Side-chain swaps in a nanobody against Cx9C motif-containing protein 4

The site considered here, on Cx9C motif-containing protein 4 from Physcomitrium patens, is a largely helical surface on which nonpolar side chains lie among charged and polar ones. The chemical problem is to cover the former without stripping water from the latter and leaving them unpaired. Every complex described is a model, and every binding outcome is predicted rather than measured.

Target sequence: MPVVKEPCKQQACDIQSCLTKNAFNPERCLQAILNLQKCCDACDNKSTHCASVKPLLQQITKKAKVS

Starting nanobody sequence: QVQLVESGGGLVQAGDSLRLSCAASGRTSSLKAMAWFRQAPGKEREFVAAIELDGGSTYYADSVRGRFTISKDNAKNTVNLRMNSLKSEDTAIYYCAATYVAGLRLVSKAENYNYWGQGTQVTVSS

Here is the predicted structure of the unmutated complex.
């Protein structure tokens, strides 16, 4: 049986769905992004969607420290 | 994949001190902050204090500033809350929580926490 490719695809889809509903504001979608980070930890970053989570979290965190 | 275990709750008198501890285990390397929240009967869960795991920056709710101190023990993956000058208003279940984000605006919001302990009761009488 082949292993599941892209184990975090659902979490990535959830982020896109959230962005569509929230004027493409990633700060309003932090929950979905955190769910992706959690999935990526569980699979040792073995999903292509995991490459984007750290830069995105860093961007959101940087804005939180300025305000 | 992260487990949080609180300890140290109990019954004390107004004016007393109490120390809560939270031990984190599992896949903790991506976590950026840990915090304490509390919930009194009939009220919503409220932020108490948070500490960033990188650098140790601390944040406090106004209701506890000057009375409570959050600290971390890096060797043990443990976060402590020292509670001095306890008041009856501090009576609540205290929850330890952990998150992948940092910064006051984010760490003060319960919805940003992926991991929660079971809670420990603190009761402050008269």
């Amino acid at each position: 049986m082949p292993v599941v490719k892209e184990p975090c695809k659902q979490q990535a889809c959830d982020i896109q769905s959230c962005l569509t509903k929230n004027a493409f504001n990633p700060e309003r979608c932090l929950q979905a992004i955190l769910n992706l980070q959690k999935c990526c930890d569980a699979c040792d970053n073995k999903s292509t969607h995991c490459a984007s989570v750290k830069p995105l979290l860093q961007q959101i965190t940087k804005k939180a420290k300025v305000s | 994949q992260v487990q949080l275990v609180e300890s140290g709750g109990g019954l004390v008198q107004a004016g007393d001190s109490l120390r809560l501890s939270c031990a984190a285990s599992g896949r903790t390397s991506s976590l950026k902050a840990m915090a304490w929240f509390r919930q009194a009967p009939g009220k919503e869960r409220e932020f108490v204090a948070a500490i960033e795991l990188d650098g140790g920056s601390t944040y406090y709710a106004d209701s506890v500033r000057g009375r409570f101190t959050i600290s971390k023990d890096n060797a043990k993956n443990t976060v402590n809350l020292r509670m001095n000058s306890l008041k009856s208003e501090d009576t609540a279940i205290y929850y330890c929580a952990a998150t992948y984000v940092a910064g006051l605006r984010l760490v003060s919001k319960a919805e940003n926490y992926n991991y929660w302990g079971q809670g420990t009761q603190v009761t402050v009488s008269s």

Residues are numbered sequentially along each chain, not by an antibody scheme, and belong to the binder unless assigned to the target. At the start, CDR1 meets target Asp41 and Asp44, while CDR3 reaches from target Leu30, Gln31, Leu34 and Lys38 across to Ile60, Ala64 and Ser67. Each design is made from and compared with the baseline, the best sequence up to that point.

Design 1. For the R105N + Y115D variant, the predicted binding affinity declines. In the baseline, these CDR3 positions hold separate parts of the site: Arg105 rests against target Ala64 and hydrogen-bonds to target Ser67, while Tyr115 lies against target Lys38. The variant cannot be placed reliably, so its contacts are unknown. Both replacements are shorter and may fail to reach their partners. The starting sequence remains the baseline.

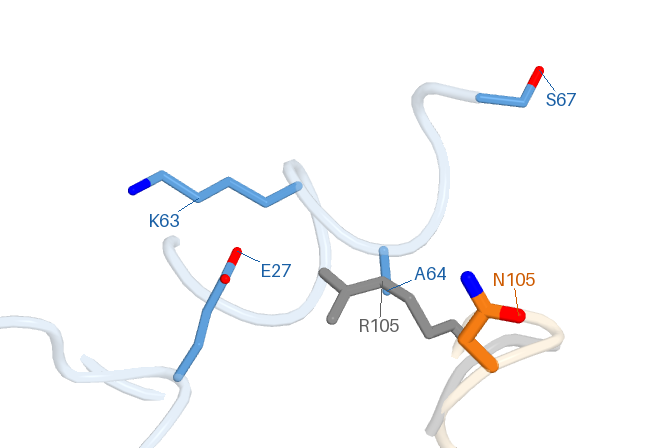
R105N near target Lys63, Ala64 and Ser67, with the old side chain in gray, the new one in orange and target residues in blue. In every panel, a dashed line is a polar contact in that particular model; the text follows the consensus of the predictions, so the two can differ.

Design 2. Basically, L106W + N114Q pushes predicted binding neither up nor down. In CDR3, Leu106 sits against target Leu30, Ile60 and Ala64. Tryptophan keeps the first two, trades Ala64 for target Glu27 and hydrogen-bonds to the backbone of target Ile60. Gln114 reaches target Leu34, which asparagine only grazes. However, Arg105 leaves target Ala64, and framework Gln1 loses its hydrogen bond to the backbone of target Lys38. Gains and losses plausibly cancel, and neither swap is kept.

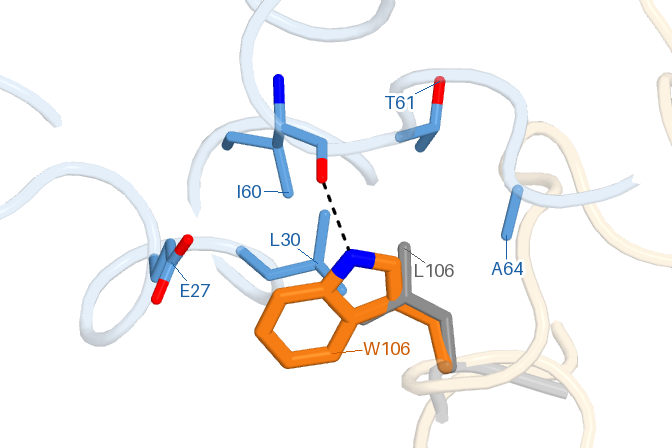
L106W with target Glu27, Leu30, Ile60 and Ala64.

Design 3. In this model, K109R + N114V + Y115F appears to leave the binder better at binding the target. All three positions are in CDR3. Where Asn114 only skims the surface, valine settles against target Leu34 and Lys38. Phe115 retains the tyrosine's contact with target Lys38, and position 109 has no lasting partner as either residue. Valine is the likeliest contributor, since a nonpolar group suits both a leucine and the hydrocarbon stem of a lysine, but its effect is not isolated. This design becomes the baseline.

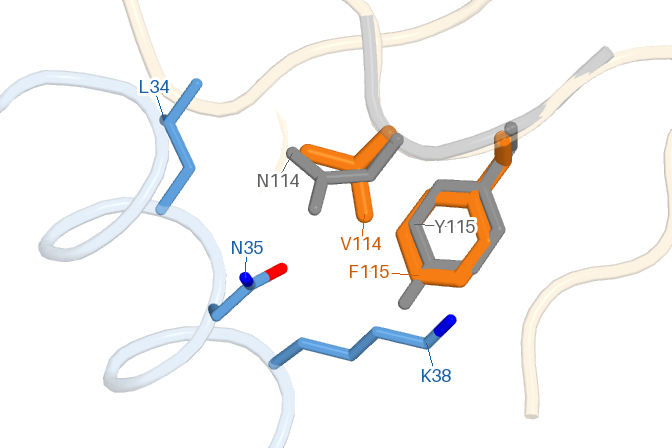
N114V + Y115F beside target Leu34, Asn35 and Lys38.

Design 4. In terms of predicted binding, S57E + G103A makes the binder superior to the baseline. Gly103 in CDR3 has no regular partner, whereas the added methyl group lets alanine lean on target Lys65. Nearby, Val101 gains contact with target Leu30. Position 57 in CDR2 holds no stable contact before or after. Alanine may both fill a small gap and restrain the loop, although a longer-range attraction by the new glutamate is also possible. Both swaps are carried forward.

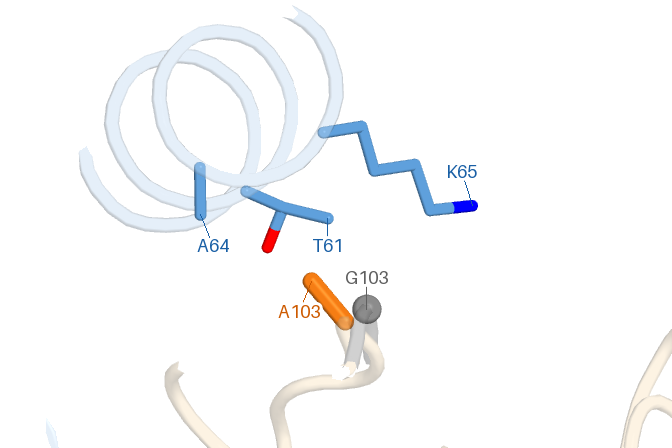
G103A with target Thr61, Ala64 and Lys65.

Design 5. For the S30D + N112D + F115Y variant, the predicted affinity declines sharply. In the baseline, Ser30 of CDR1 hydrogen-bonds to target Asp41, Asn112 of CDR3 touches target Leu30 and hydrogen-bonds to target Gln31, and Phe115 covers target Lys38. Modeling yields no dependable arrangement for the variant. Asp30 would probably repel target Asp41, and Asp112 would bring a charge beside a leucine, but the swaps cannot be judged separately. None is kept.

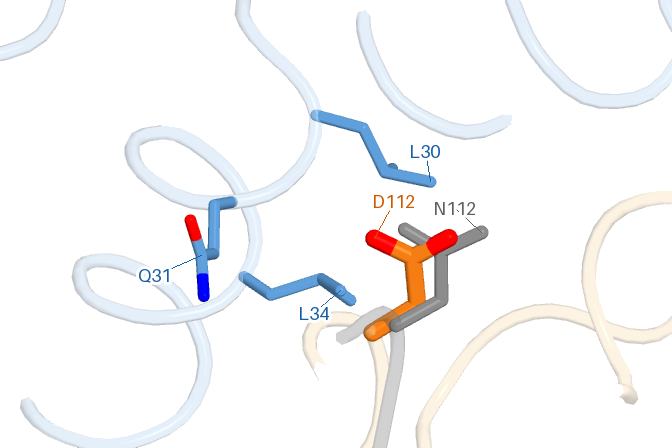
N112D near target Leu30, Gln31 and Leu34.

Design 6. Basically, S108E + Y113A pushes predicted binding steeply upward. Neither CDR3 position engages the target consistently, before or after. The contact changes occur elsewhere in the loop, where Arg105 comes to rest against target Ser67 and Leu106 against target Ile60. Removing a bulky ring or adding a charge may let the loop sit differently, but these modest gains do not clearly explain so large an effect. This design is the new baseline.

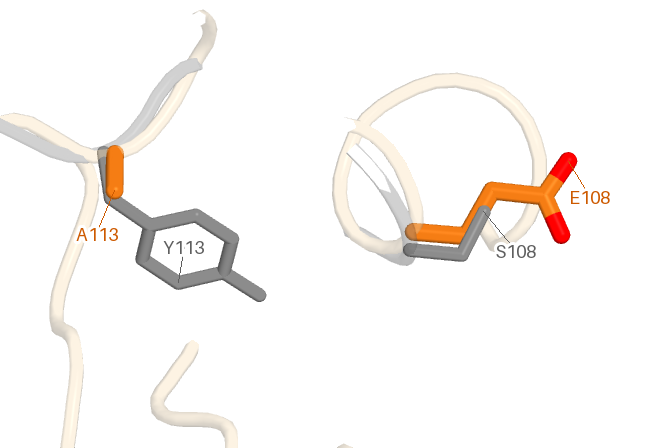
S108E + Y113A, with no target residue close enough to be drawn.

Design 7. In this model, G55S + A110E + V114A appears to leave the binder worse at binding the target. Positions 55 in CDR2 and 110 in CDR3 stay clear of the interface. Ala114 makes a backbone hydrogen bond to target Lys38 but gives up valine's nonpolar contact with that residue and target Leu34. The hydrogen bond seemingly fails to repay the lost coverage, though indirect effects of the other swaps remain possible. The baseline stands.

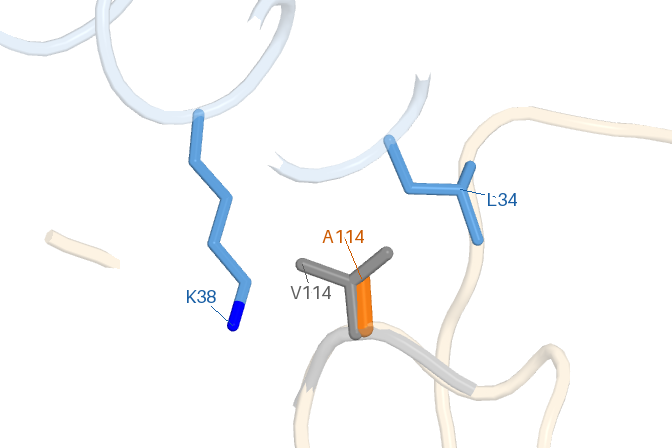
V114A beside target Leu34 and Lys38.

Design 8. In terms of predicted binding, R27L + A102V makes the binder inferior to the baseline. Arg27 in CDR1 forms a salt bridge with target Asp44 and a hydrogen bond to the backbone of target Asp41. A leucine side chain can supply neither and only brushes target Asp41 and Ala42. Position 102 in CDR3 remains marginal, near target Thr61, and Leu106 loses target Ile60. Removing a positive charge from this acidic corner is the most plausible cause, and the swaps are dropped.

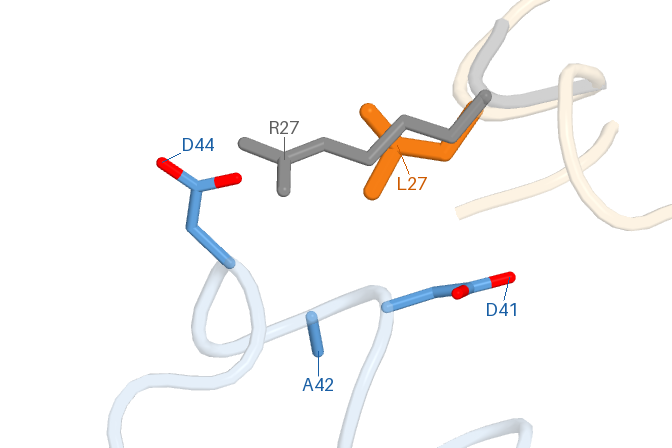
R27L with target Asp41, Ala42 and Asp44.

Design 9. For the S30L + A102Y variant, the predicted affinity falls a long way. In the current baseline, Ser30 touches target Gln37 and hydrogen-bonds to both target Asp41 and Lys54, as a hydroxyl can by donating and accepting. Leucine merely lies against the aspartate, and Tyr102 only grazes target Thr61 and Lys65. Also lost are the salt bridge from Glu52 to target Lys65 and the hydrogen bond from Asn112 to target Gln31. New contacts of Arg27 with target Asp41 and Ala103 with target Ala64 apparently cannot offset these polar losses. The baseline is unchanged.

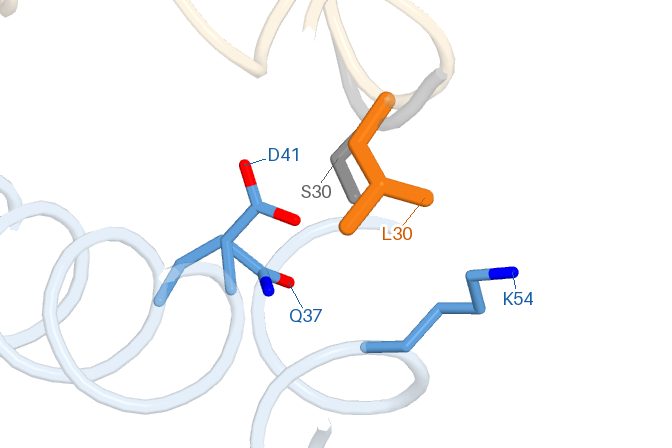
S30L among target Gln37, Asp41 and Lys54.

Design 10. Basically, S30L + E52D + F115Y pushes predicted binding downward. Leucine again forfeits both hydrogen bonds of Ser30. In CDR2, aspartate keeps the charge of Glu52 but is one methylene shorter, and the salt bridge to target Lys65 fades to a glancing contact. Tyr115 meets target Lys38 as phenylalanine does. The two losses of polar pairing probably account for the result, in unknown proportions, and nothing is carried forward.

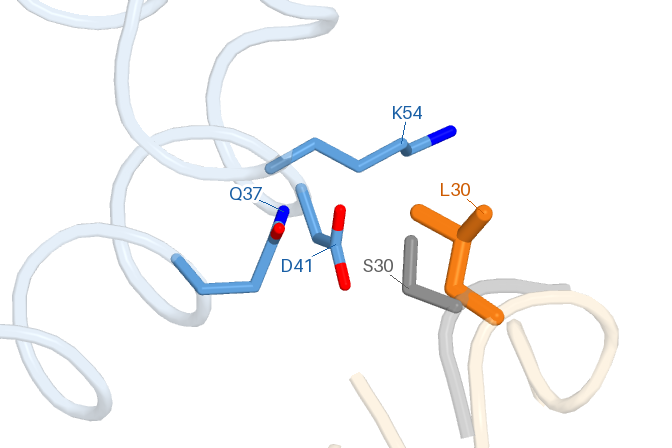
S30L with target Gln37, Asp41 and Lys54.

Design 11. In this model, T99G + Y100I appears to leave the binder much worse at binding the target. Tyr100 in CDR3 spreads over target Leu34, Gln37 and Lys38 and hydrogen-bonds to target Asp41, while Thr99 is only at the fringe of target Leu34. No trustworthy complex emerges for the variant. Isoleucine lacks both the broad ring and the hydroxyl, and glycine may additionally loosen the loop. The baseline is retained.

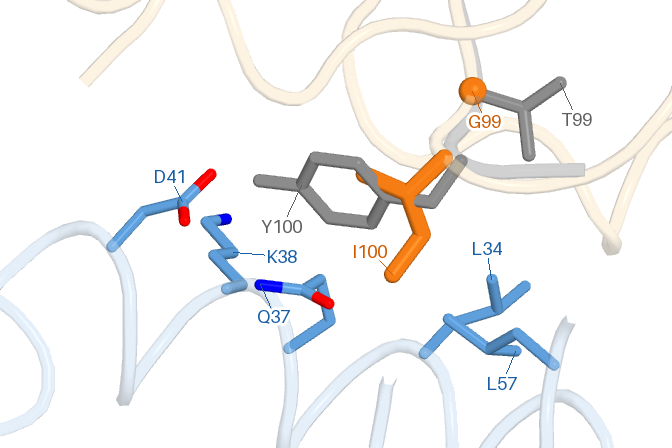
T99G + Y100I laid onto the baseline pose, with target Leu34, Gln37, Lys38 and Asp41.

Design 12. In terms of predicted binding, L104I + V114A leaves the binder below the baseline. Position 104 in CDR3 has no persistent contact as either isomer. Ala114 again exchanges coverage of target Leu34 and Lys38 for a backbone hydrogen bond to the lysine. Ala103 gains target Ala64, but Val101 loses target Leu57 and Leu106 loses target Ile60. A second decline with different accompanying swaps strengthens the inference that alanine is too small at position 114. Neither swap is adopted.

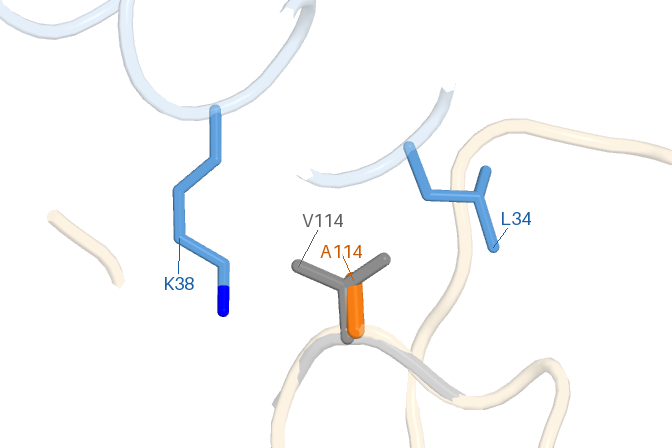
V114A with target Leu34 and Lys38.

Design 13. For the Y100R + V101G variant, the predicted affinity drops severely. These swaps remove the tyrosine's ring and hydroxyl together with the CDR3 valine that bridges target Leu30 and Leu57. The variant's position on the target is unresolved. Arginine could in principle pair with target Asp41, but it would also approach target Lys38, and glycine offers the two leucines no side chain. Either change could be responsible, and the baseline stays.

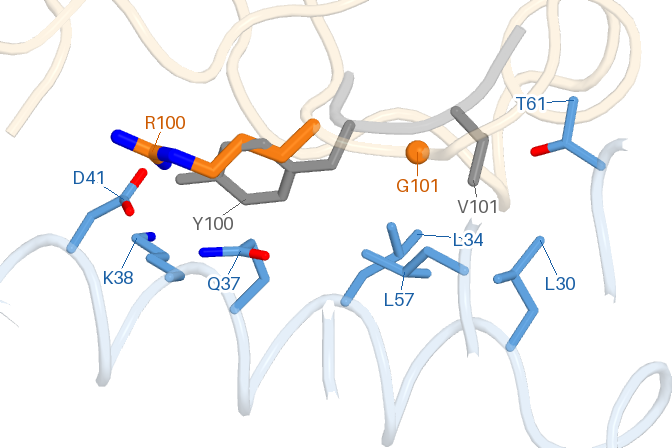
Y100R + V101G laid onto the baseline pose, with target Leu30, Leu34, Lys38, Asp41 and Leu57.

Design 14. Basically, S30T + V114I, which adds one carbon at each position, pushes predicted binding downward. Threonine touches target Asp41 and preserves the hydrogen bond to it, but loses serine's links to target Lys54 and Gln37. Ile114 meets the same target residues as valine, Leu34 and Lys38, and Arg27 gains contact with target Asp41. The contacts point toward position 30, where extra bulk may misalign the hydroxyl, although isoleucine could also contribute. Both swaps are discarded.

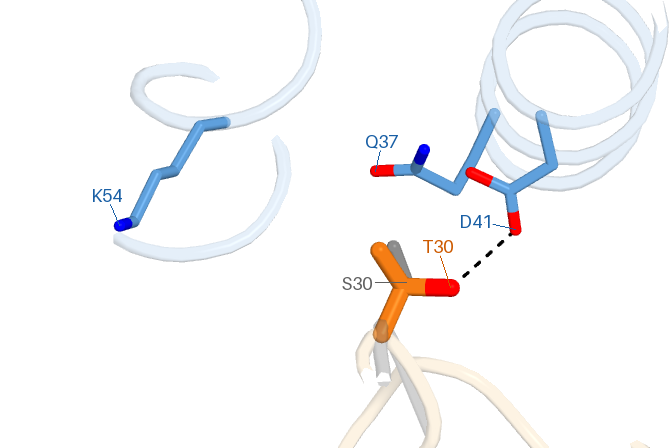
S30T among target Gln37, Asp41 and Lys54.

Design 15. In this model, S30R + Y59F + N112Y appears to leave the binder far worse at binding the target. Arg30 forms a salt bridge with target Asp41 but abandons target Gln37 and Lys54. Tyr112 lies across target Leu30, Gln31 and Leu34 without asparagine's hydrogen bond to the glutamine, which now bonds to the backbone of Glu111. In CDR2, position 59 loses its faint contact with target Lys65, while in CDR3 Val101 leaves target Leu57. The larger side chains may disturb the fit by more than their new contacts are worth. The baseline holds.

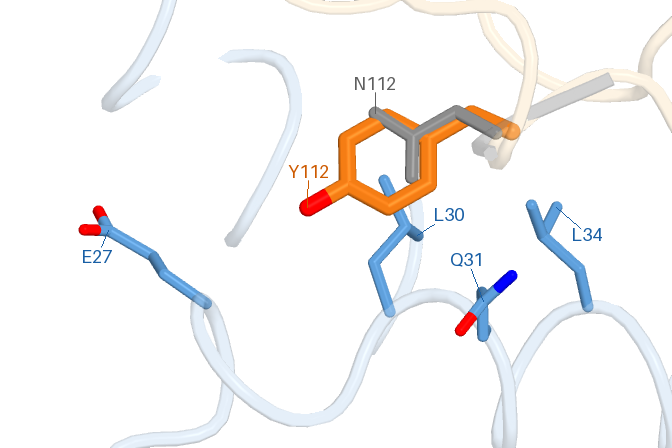
N112Y with target Leu30, Gln31 and Leu34.

Design 16. In terms of predicted binding, E57R + A103G makes the binder greatly inferior to the baseline. Glu57 lies at the edge of target Lys65, whereas arginine makes no sustained contact and may be repelled. Without its methyl group, position 103 only skims the same lysine. Ser30 also loses its hydrogen bond to target Lys54, and Val101 its contact with target Leu57. The result agrees with design 4, but the two positions again change together and cannot be ranked. The swaps are not kept.

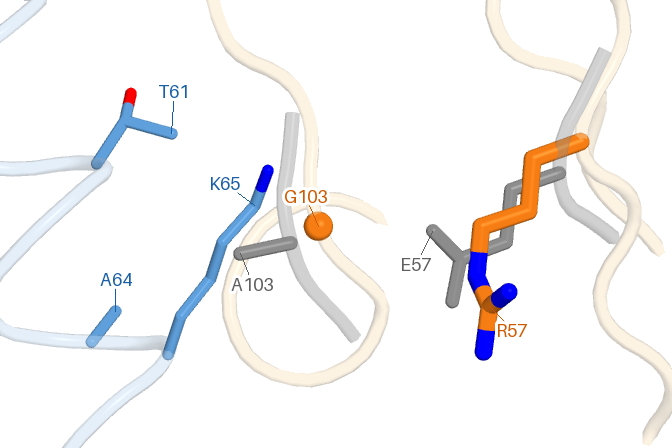
A103G + E57R with target Thr61, Ala64 and Lys65.

The best sequence overall is design 6, which carries S57E + G103A + S108E + K109R + Y113A + N114V + Y115F. It is predicted to bind far better than the starting nanobody, and its interface is modeled with confidence.

Final nanobody sequence: QVQLVESGGGLVQAGDSLRLSCAASGRTSSLKAMAWFRQAPGKEREFVAAIELDGGETYYADSVRGRFTISKDNAKNTVNLRMNSLKSEDTAIYYCAATYVAALRLVERAENAVFWGQGTQVTVSS

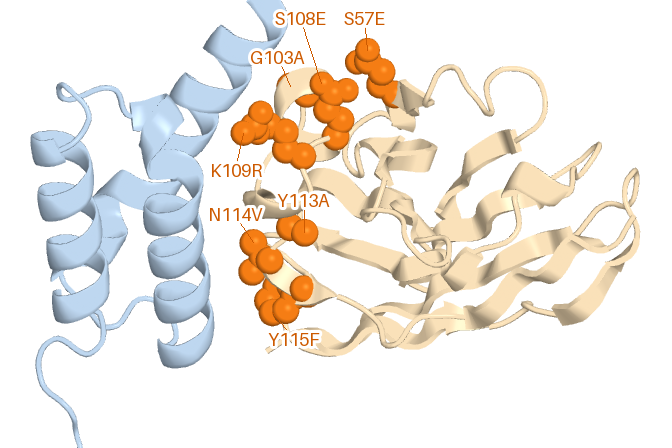
The whole final complex, with the target in pale blue, the binder in pale orange and side chains that differ from the start as orange spheres.

For the nonpolar part of this site, the predictions favor a hydrogen-bonding aromatic, Tyr100, over target Leu34, Gln37, Lys38 and Asp41, flanked by moderately sized hydrophobic residues. These are Val101 on target Leu30 and Leu57, Leu106 on target Leu30, Ile60 and Ala64, and Val114 on target Leu34 and Lys38. Phe115 adds a ring against target Lys38, and Ala103 a methyl group against target Lys65.

For the polar part, they favor partners of matching size and charge: the small hydroxyl of Ser30 between target Asp41 and Lys54, Arg27 at target Asp44, the full length of Glu52 at target Lys65, the Asn112 amide at target Gln31, and Arg105 at target Ser67. Glu57, Glu108 and Ala113 belong to favorable designs despite little or no direct contact. Changes to avoid are bulk or charge at positions 30 and 112, loss of the ring at 100 or the positive charge at 27, glycine at 101 or 103, alanine at 114, and a positive charge at 57 near target Lys65. Because every design combines swaps, each of these single-position preferences remains an inference.